# A Minibinder for a TACK Group dUTPase

A lone histidine stands among the leucines and isoleucines of this site, on a strand of the deoxyuridine 5'-triphosphate nucleotidohydrolase (dUTPase) from the TACK group of archaea. Facing it is a 64-residue minibinder that presents two helices and their adjoining loops.

Target sequence: MIITGMKAYRMGIVENLISPELQIQPAGIELTLNSVWRFMSSGTIDFTNKHRVIPNAEQIPFDDEGKVHLERGAYKIVYNEIVKMPKNMIAIGLPRSSLLRCGATIHTALWDPGYIGRSESLLYVYNEHGITLYRNARIIQLIFIELEEEPHKTYEGRYQKENIDLS

Starting binder: RRFGNLSDENIRKLAEIFMNKYEGLDTEEIYFLAAQLLQHFPEDDRARLSALIEDEIEEREAKQ

Co-folded model of the target and the binder:
Amino acid sequence: MIITGMKAYRMGIVENLISPELQIQPAGIELTLNSVWRFMSSGTIDFTNKHRVIPNAEQIPFDDEGKVHLERGAYKIVYNEIVKMPKNMIAIGLPRSSLLRCGATIHTALWDPGYIGRSESLLYVYNEHGITLYRNARIIQLIFIELEEEPHKTYEGRYQKENIDLS
Amino acid sequence: RRFGNLSDENIRKLAEIFMNKYEGLDTEEIYFLAAQLLQHFPEDDRARLSALIEDEIEEREAKQ
């Protein structure tokens, strides 16, 4: 069952909203931009994660006006909000239409049951003229879907409680 | 499989949410976004969801 944004909020699935009035949508909750990061090294992906290497990243600071201009390319972004997924739910993310109309989008994984963290997404800027993003820009809307039963596995991966201590 | 198949009701609701959120985008943009959405789902869910999205795109184009 897909639940409403208000129900997800009352259940405590998403914490640290900048503005519940703006971010709680009929069908979900929006996440806001905390930080943008440039990839600084190569990565490695394998079958068992035995050789997995996640790239280093360097933060691109917002300017005095609280904005950053990004050229065409790939970036890691971190959201302000903390997501605490129930063990019987998944979430999917839909990027804002305004982001797409600026020639950029979000590529993200599915939010697994039991995941807890301040989430990250891959931002790709396709627009050759770039994009300007403000601190706390609304980026993505999460849709929350109840599973019929609790899965045999819940999230116990490397990224559990990721970025929670960022300020 | 990480989760069970979604009900027909959930599939219809998800298709509705998707198509309403991206109202005003052209057909190519909607297909691109649909491909990104569909990759999250098992085969049966993907087939049902893609069919509803395609039907809505065709319905909107017929009204132009």

All structures here are computed, and each gain or loss in binding is a prediction that no experiment has checked. Every step mutates the best design so far and is compared with it.

## Step 1: I17T + E23R

The binder's Ile17, in helix 1, rests on target Ile2 and Ala27, while its loop residue Glu23 only grazes target Arg101. The pair of mutations is predicted to be strongly deleterious, leaving no reliable bound arrangement. Threonine may cover the nonpolar patch poorly, and the new arginine may repel Arg101; their effects cannot be separated.

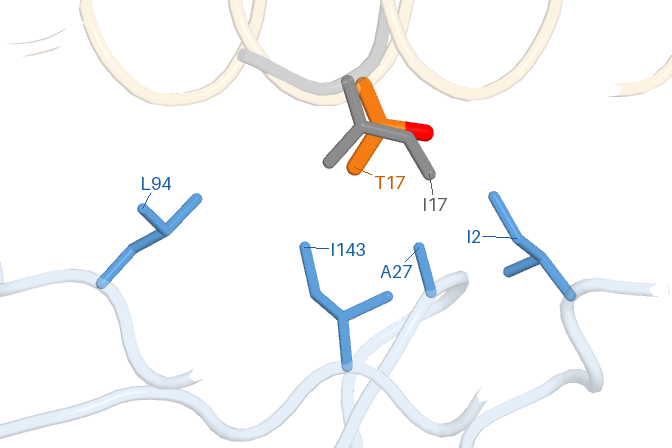
I17T near target Ile2, Ala27, Leu94 and Ile143, with the old side chain gray, the new one orange and target residues blue. These views use one predicted model apiece and draw its polar contacts as dashes; the text counts only contacts that most of the models share.

## Step 2: F3M + L14K

Binder Phe3, in the N-terminal loop, lies against target Ile90, Leu110 and Leu147, and Leu14 of helix 1 meets target Ile92. This variant ranks far worse and cannot be placed with confidence. Burying a lysine charge against isoleucine is a plausible cost, though the lost ring may also matter.

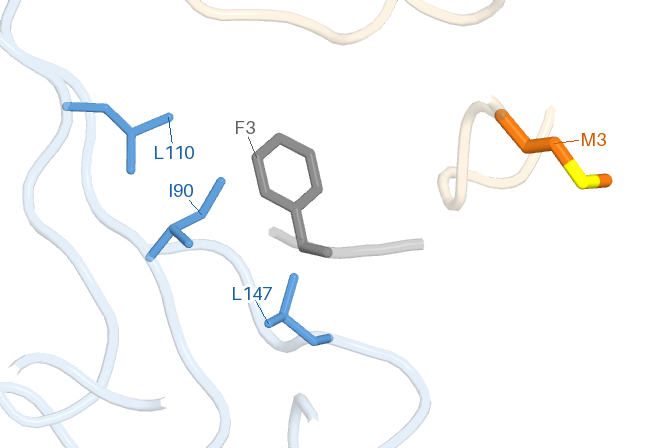
F3M laid onto the earlier pose, with target Ile90, Leu110 and Leu147.

## Step 3: N20D + Y22F

In helix 1 of the binder, Asn20 has no lasting target contact, whereas Tyr22 hydrogen-bonds to the backbone of target Pro95 and leans on Ser97 and Leu100. The prediction is strongly deleterious, with no dependable binding mode. Phenylalanine lacks tyrosine's hydrogen-bonding hydroxyl, a likely handicap, but the added charge could contribute.

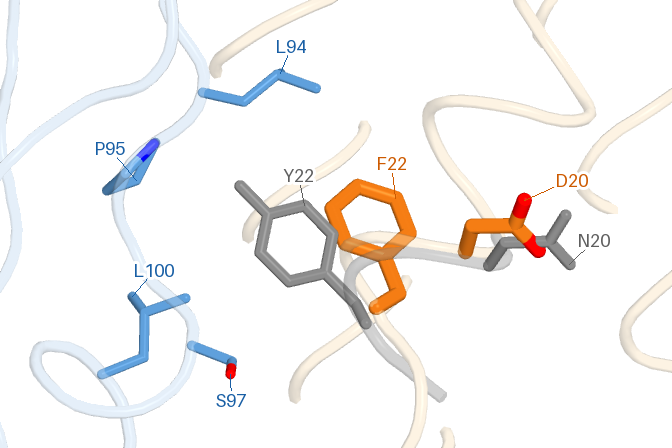
Y22F and N20D laid onto the earlier pose, with target Leu94, Pro95, Ser97 and Leu100.

## Step 4: L14F + Y22F

The binder again gives up the hydroxyl beside target Pro95, and its Leu14, on target Ile92, becomes aromatic. The result ranks far worse, and its position on the target is uncertain. Sharing Y22F with step 3 casts suspicion on that mutation, although a ring at position 14 may also crowd the interface.

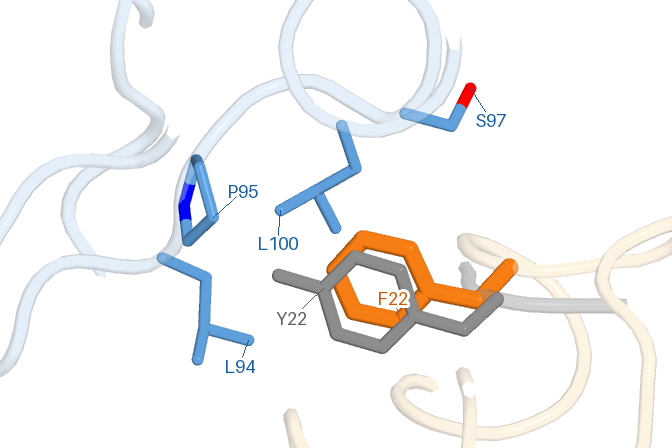
Y22F beside target Leu94, Pro95, Ser97 and Leu100.

## Step 5: K21H + H40L

Binder Lys21, in helix 1, lies along target Leu94 and hydrogen-bonds to Gln141; His40, in helix 2, covers target Ala109 and Leu110. Together the mutations are predicted to be beneficial, and both are carried forward.

His21 touches Leu94 and Gln141 and hydrogen-bonds to the Pro95 backbone, while Leu40 contacts Ile92 and Ala109. A compact polar ring plausibly suits the exposed backbone, and leucine the nonpolar surface, but neither can be credited alone.

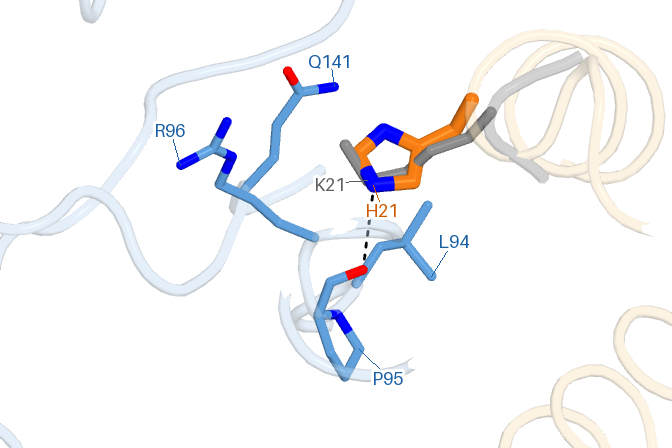
K21H among target Leu94, Pro95, Arg96 and Gln141.

## Step 6: N10T

Asn10, in the binder's helix 1, hydrogen-bonds to the backbone of target Met1, Ile2 and Glu146 and touches Met1 and Ile145. Threonine ranks better and is retained.

It keeps the Met1 hydrogen bond and settles against Ile2, which binder Leu14 now reaches too. Closer nonpolar packing may outweigh the lost hydrogen bonds, though the contacts alone would not foretell this gain.

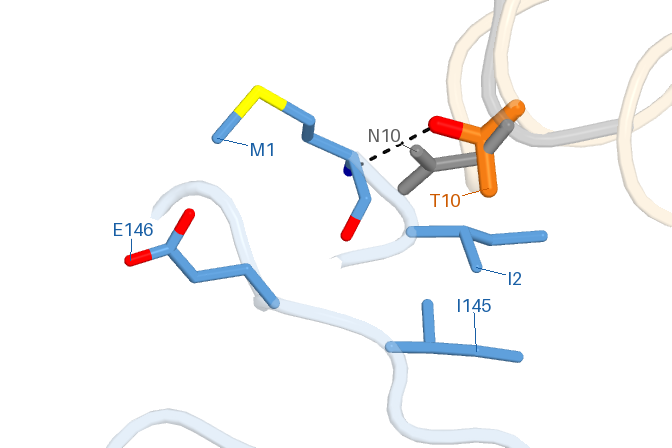
N10T with target Met1, Ile2, Ile145 and Glu146.

## Step 7: Y22F + L33G

Binder Tyr22 now lies over target Leu94, Pro95 and Ser97, still bonded to the Pro95 backbone, and Leu33 of helix 2 rests on target Leu100. The combination is predicted to be deleterious.

Phe22 shifts to Leu100 without the hydrogen bond, and Gly33 scarcely reaches that leucine. Glycine may also loosen the helix, so either mutation could be responsible.

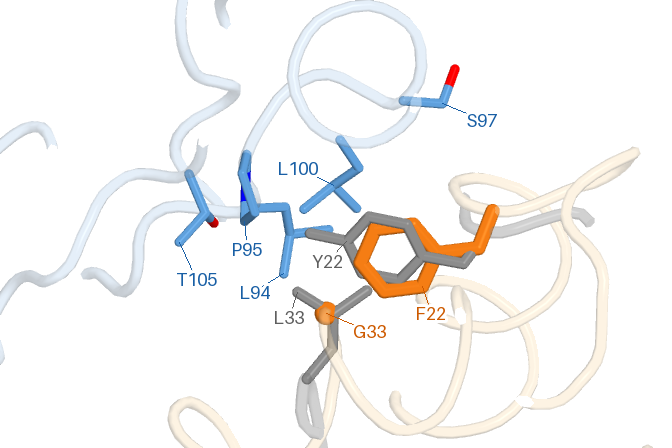
Y22F and L33G near target Leu94, Pro95, Ser97, Leu100 and Thr105.

## Step 8: K13D + L33E

The binder's Lys13, in helix 1, touches target Ile2, and its Leu33 sits on Leu100. With both made acidic, the design ranks better and becomes the best design so far.

Asp13 hardly meets Ile2, but Glu33 preserves the Leu100 contact and adds a hydrogen bond to target Thr105. Binder His21 also bonds to the Leu94 backbone. Glutamate's hydrocarbon stem and polar tip seem suited to this mixed surface, although Asp13 may share the credit.

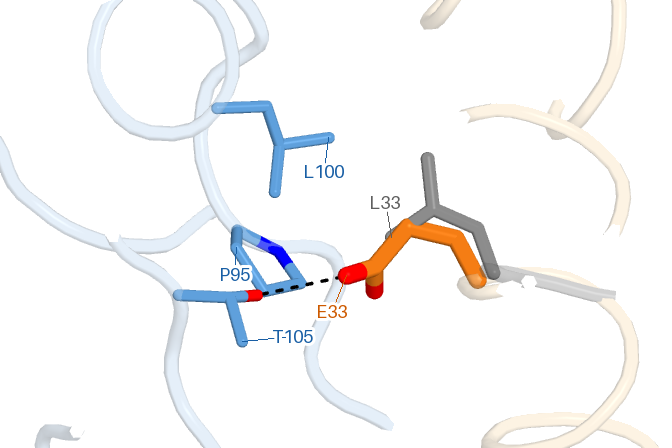
L33E with target Pro95, Leu100 and Thr105.

## Step 9: F3M + Q36R

Binder Phe3 spans target Ile90, Leu110 and Leu147, while Gln36 of helix 2 hydrogen-bonds to target His107. The predicted effect is deleterious.

Met3 misses Leu147, and neighboring Arg2 loses its salt bridge to target Asp112. Arg36 lies against His107 and bonds to Thr105 instead. A loosened N-terminal loop could explain the decline, but arginine's part is unresolved.

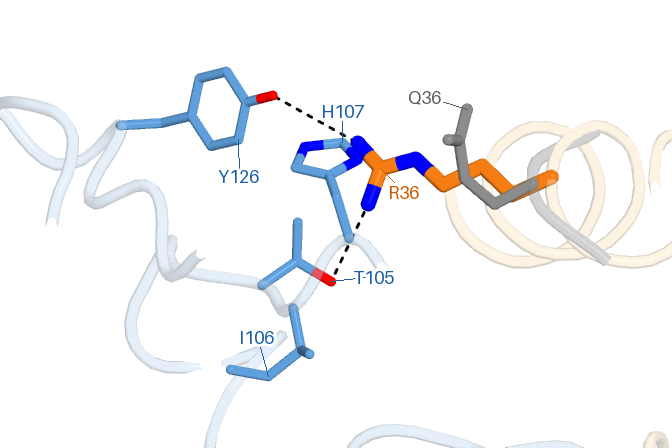
Q36R beside target Thr105, Ile106, His107 and Tyr126.

## Step 10: L14E + Q36I

Leu14 of the binder contacts target Ile2 and Ile92, and Gln36 bonds to His107. This variant ranks far worse, with no trustworthy pose. Both mutations look mismatched: one puts a charge among hydrocarbons, and the other removes a hydrogen-bonding group from a polar spot.

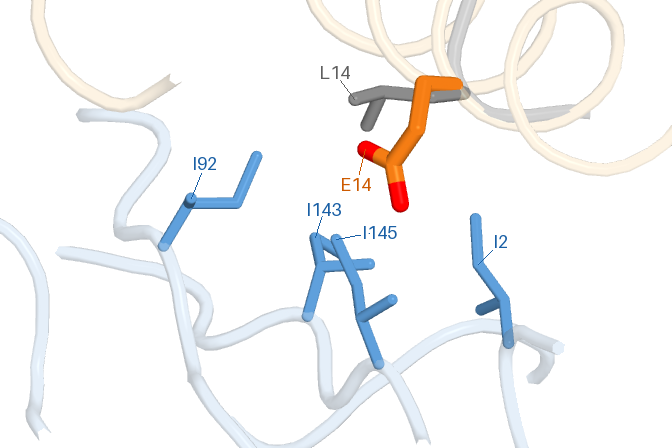
L14E laid onto the earlier pose, with target Ile2, Ile92, Ile143 and Ile145.

## Step 11: H21S + L25I

Binder His21 touches target Leu94 and Gln141, hydrogen-bonding to Gln141 and to the Leu94 and Pro95 backbone. Its loop residue Leu25 lies on target Ser97 and Arg101. The pair is predicted to be neutral and is not adopted.

Ile25 keeps the leucine's contacts, whereas Ser21 makes only glancing ones. A new hydrogen bond from the backbone of binder Glu23 to Arg101 may compensate; even so, histidine's network appears dispensable here.

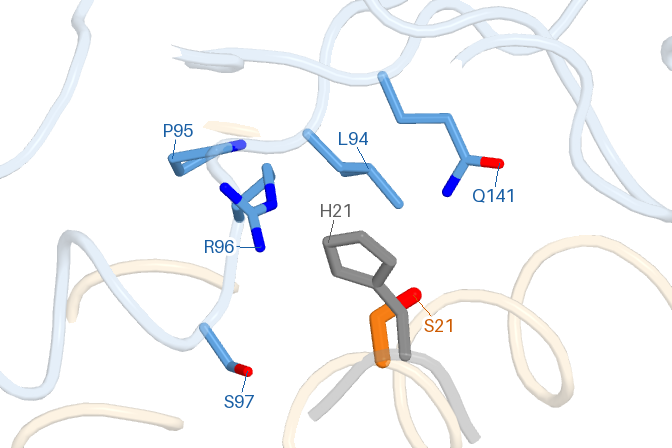
H21S near target Leu94, Pro95, Arg96, Ser97 and Gln141.

## Step 12: Y22L + F32Y

The binder's Tyr22 bonds to the Pro95 backbone and touches target Ser97 and Leu100; its Phe32, in helix 2, rests on His107. A strongly deleterious effect is predicted.

Tyr32 stays on His107, but Leu22 merely brushes Leu100, and binder Ile17 loses target Ile143. Position 22 is the likelier cause, since leucine supplies neither tyrosine's reach nor its hydroxyl.

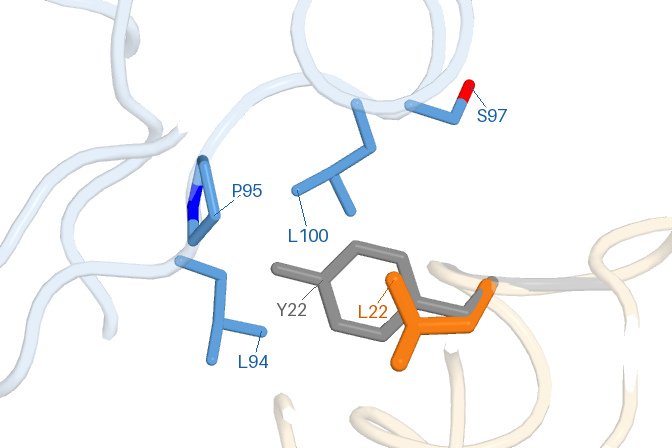
Y22L with target Leu94, Pro95, Ser97 and Leu100.

## Step 13: L25M + L37H

Binder Leu25 lies against target Ser97 and Arg101, and Leu37 of helix 2 against Ile92. The design ranks far worse and finds no convincing placement. Methionine is a conservative replacement, so a polar histidine on Ile92 is the more probable, though unproven, cause.

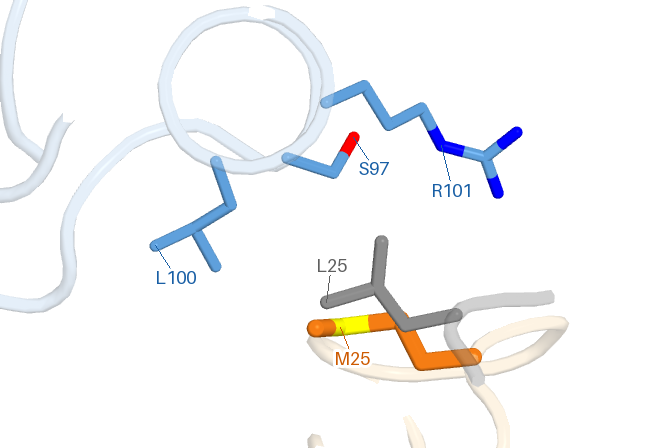
L25M near target Ser97, Leu100 and Arg101.

## Step 14: G4F + Q36K

Gly4, in the binder's N-terminal loop, has no persistent contact, and its Gln36 bonds to target His107. These mutations are predicted to be beneficial, and both are kept.

Phe4 takes over target Ile90, Leu110 and Leu147 from Phe3, while binder Leu6 and Phe41 gain contact with Ile145 and Ile92, respectively. Lys36 lies along His107 and hydrogen-bonds to Thr105 and the Ile106 backbone. Unlike arginine in step 9, it engages that backbone, but the repacked loop could equally explain the gain.

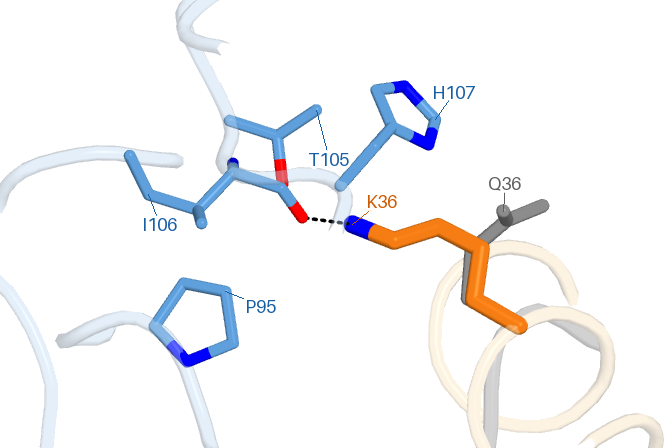
Q36K with target Pro95, Thr105, Ile106 and His107.

## Step 15: Y22W

Binder Tyr22, still bonded to the Pro95 backbone and touching target Ser97 and Leu100, is now mutated alone. Tryptophan ranks worse.

It only skims Leu100, while binder His21 loses Gln141 and Leu14 moves from Ile92 to Ile145. The larger ring apparently cannot reproduce tyrosine's hydrogen bond and disturbs the seating of helix 1.

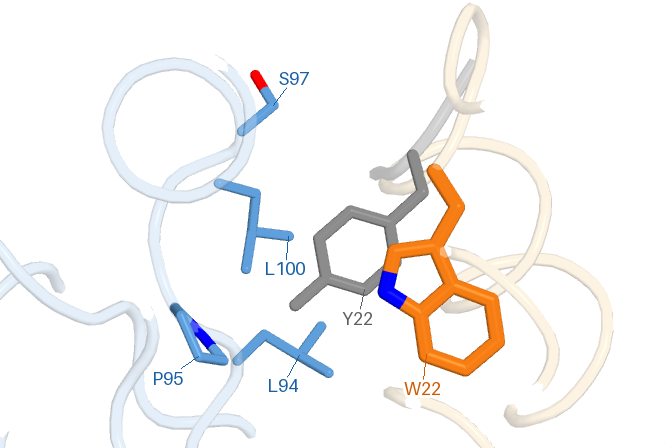
Y22W beside target Leu94, Pro95, Ser97 and Leu100.

## Step 16: R2K + Y22W

The binder's loop residue Arg2 touches target Leu110 and forms a salt bridge with Asp112, while Tyr22 holds the Pro95 backbone. The prediction for this pair is deleterious.

Lys2 keeps the charge but no stable contact, and Trp22 again barely reaches Leu100. Because tryptophan alone ranks worse, the cost of lysine is unclear.

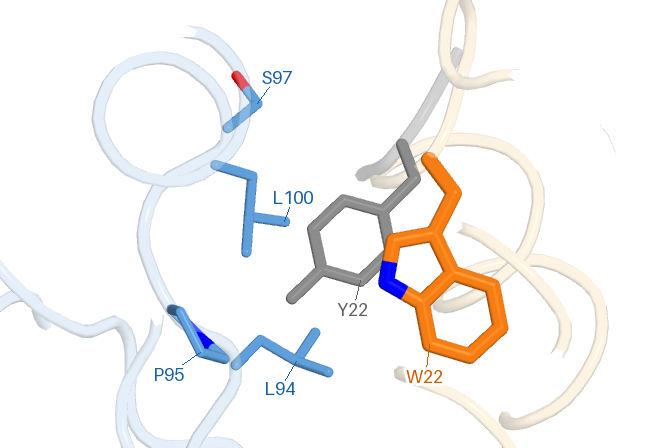
Y22W among target Leu94, Pro95, Ser97 and Leu100.

## Step 17: Y22W + G24D

Binder Tyr22 sits against target Pro95, Ser97 and Leu100, and Gly24, in the following loop, lightly touches Arg101. The variant ranks worse.

Asp24 hydrogen-bonds to Arg101 through its backbone, but binder Leu25 leaves that arginine and Trp22 has no consistent contact. The new bond seemingly fails to offset the loss of tyrosine.

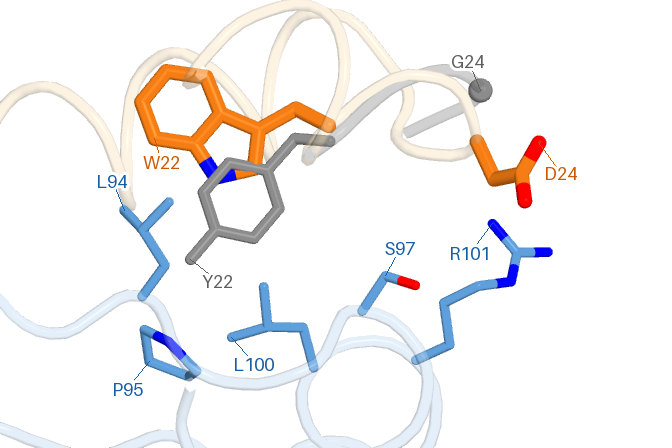
Y22W and G24D with target Leu94, Pro95, Ser97, Leu100 and Arg101.

## The final design

The best design overall comes from step 14 and carries G4F + N10T + K13D + K21H + L33E + Q36K + H40L. It ranks far better than the start, with a confidently predicted interface.

Final binder: RRFFNLSDETIRDLAEIFMNHYEGLDTEEIYFEAAKLLQLFPEDDRARLSALIEDEIEEREAKQ

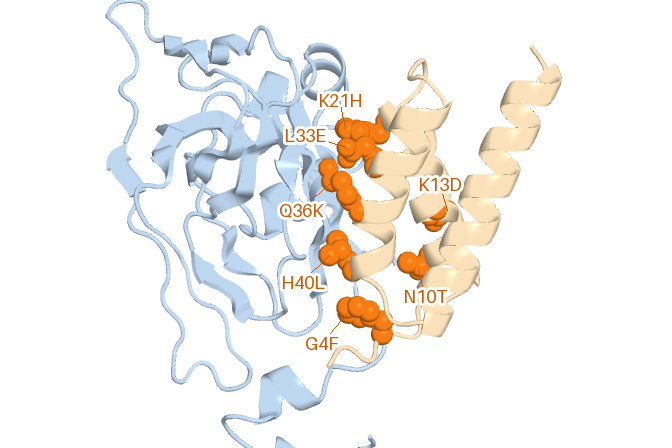
The final complex, with the target pale blue, the binder pale orange and side chains that differ from the start as orange spheres.

## What this target wants

The predictions favor a nonpolar core: binder Leu14, Leu37 and Phe41 on target Ile92, Ile17 on Ile2, Ala27 and Ile143, and Leu40 on Ala109 and Leu110. A phenylalanine, finally at binder position 4, covers target Ile90, Leu110 and Leu147.

Around this core they favor well-placed polar groups, above all binder Tyr22 at the target's Pro95 backbone, where every variant with phenylalanine, leucine or tryptophan ranks worse. Binder Thr10 suits the target's N-terminus, Glu33 and Lys36 offer nonpolar stems and polar tips near Thr105 and His107, and Arg2 pairs with Asp112. Binder positions 21 and 25 appear more tolerant.

The predictions argue against replacing Tyr22 or putting charged or polar side chains at binder positions 14, 17 and 37, although the evidence for those three comes only from paired mutations.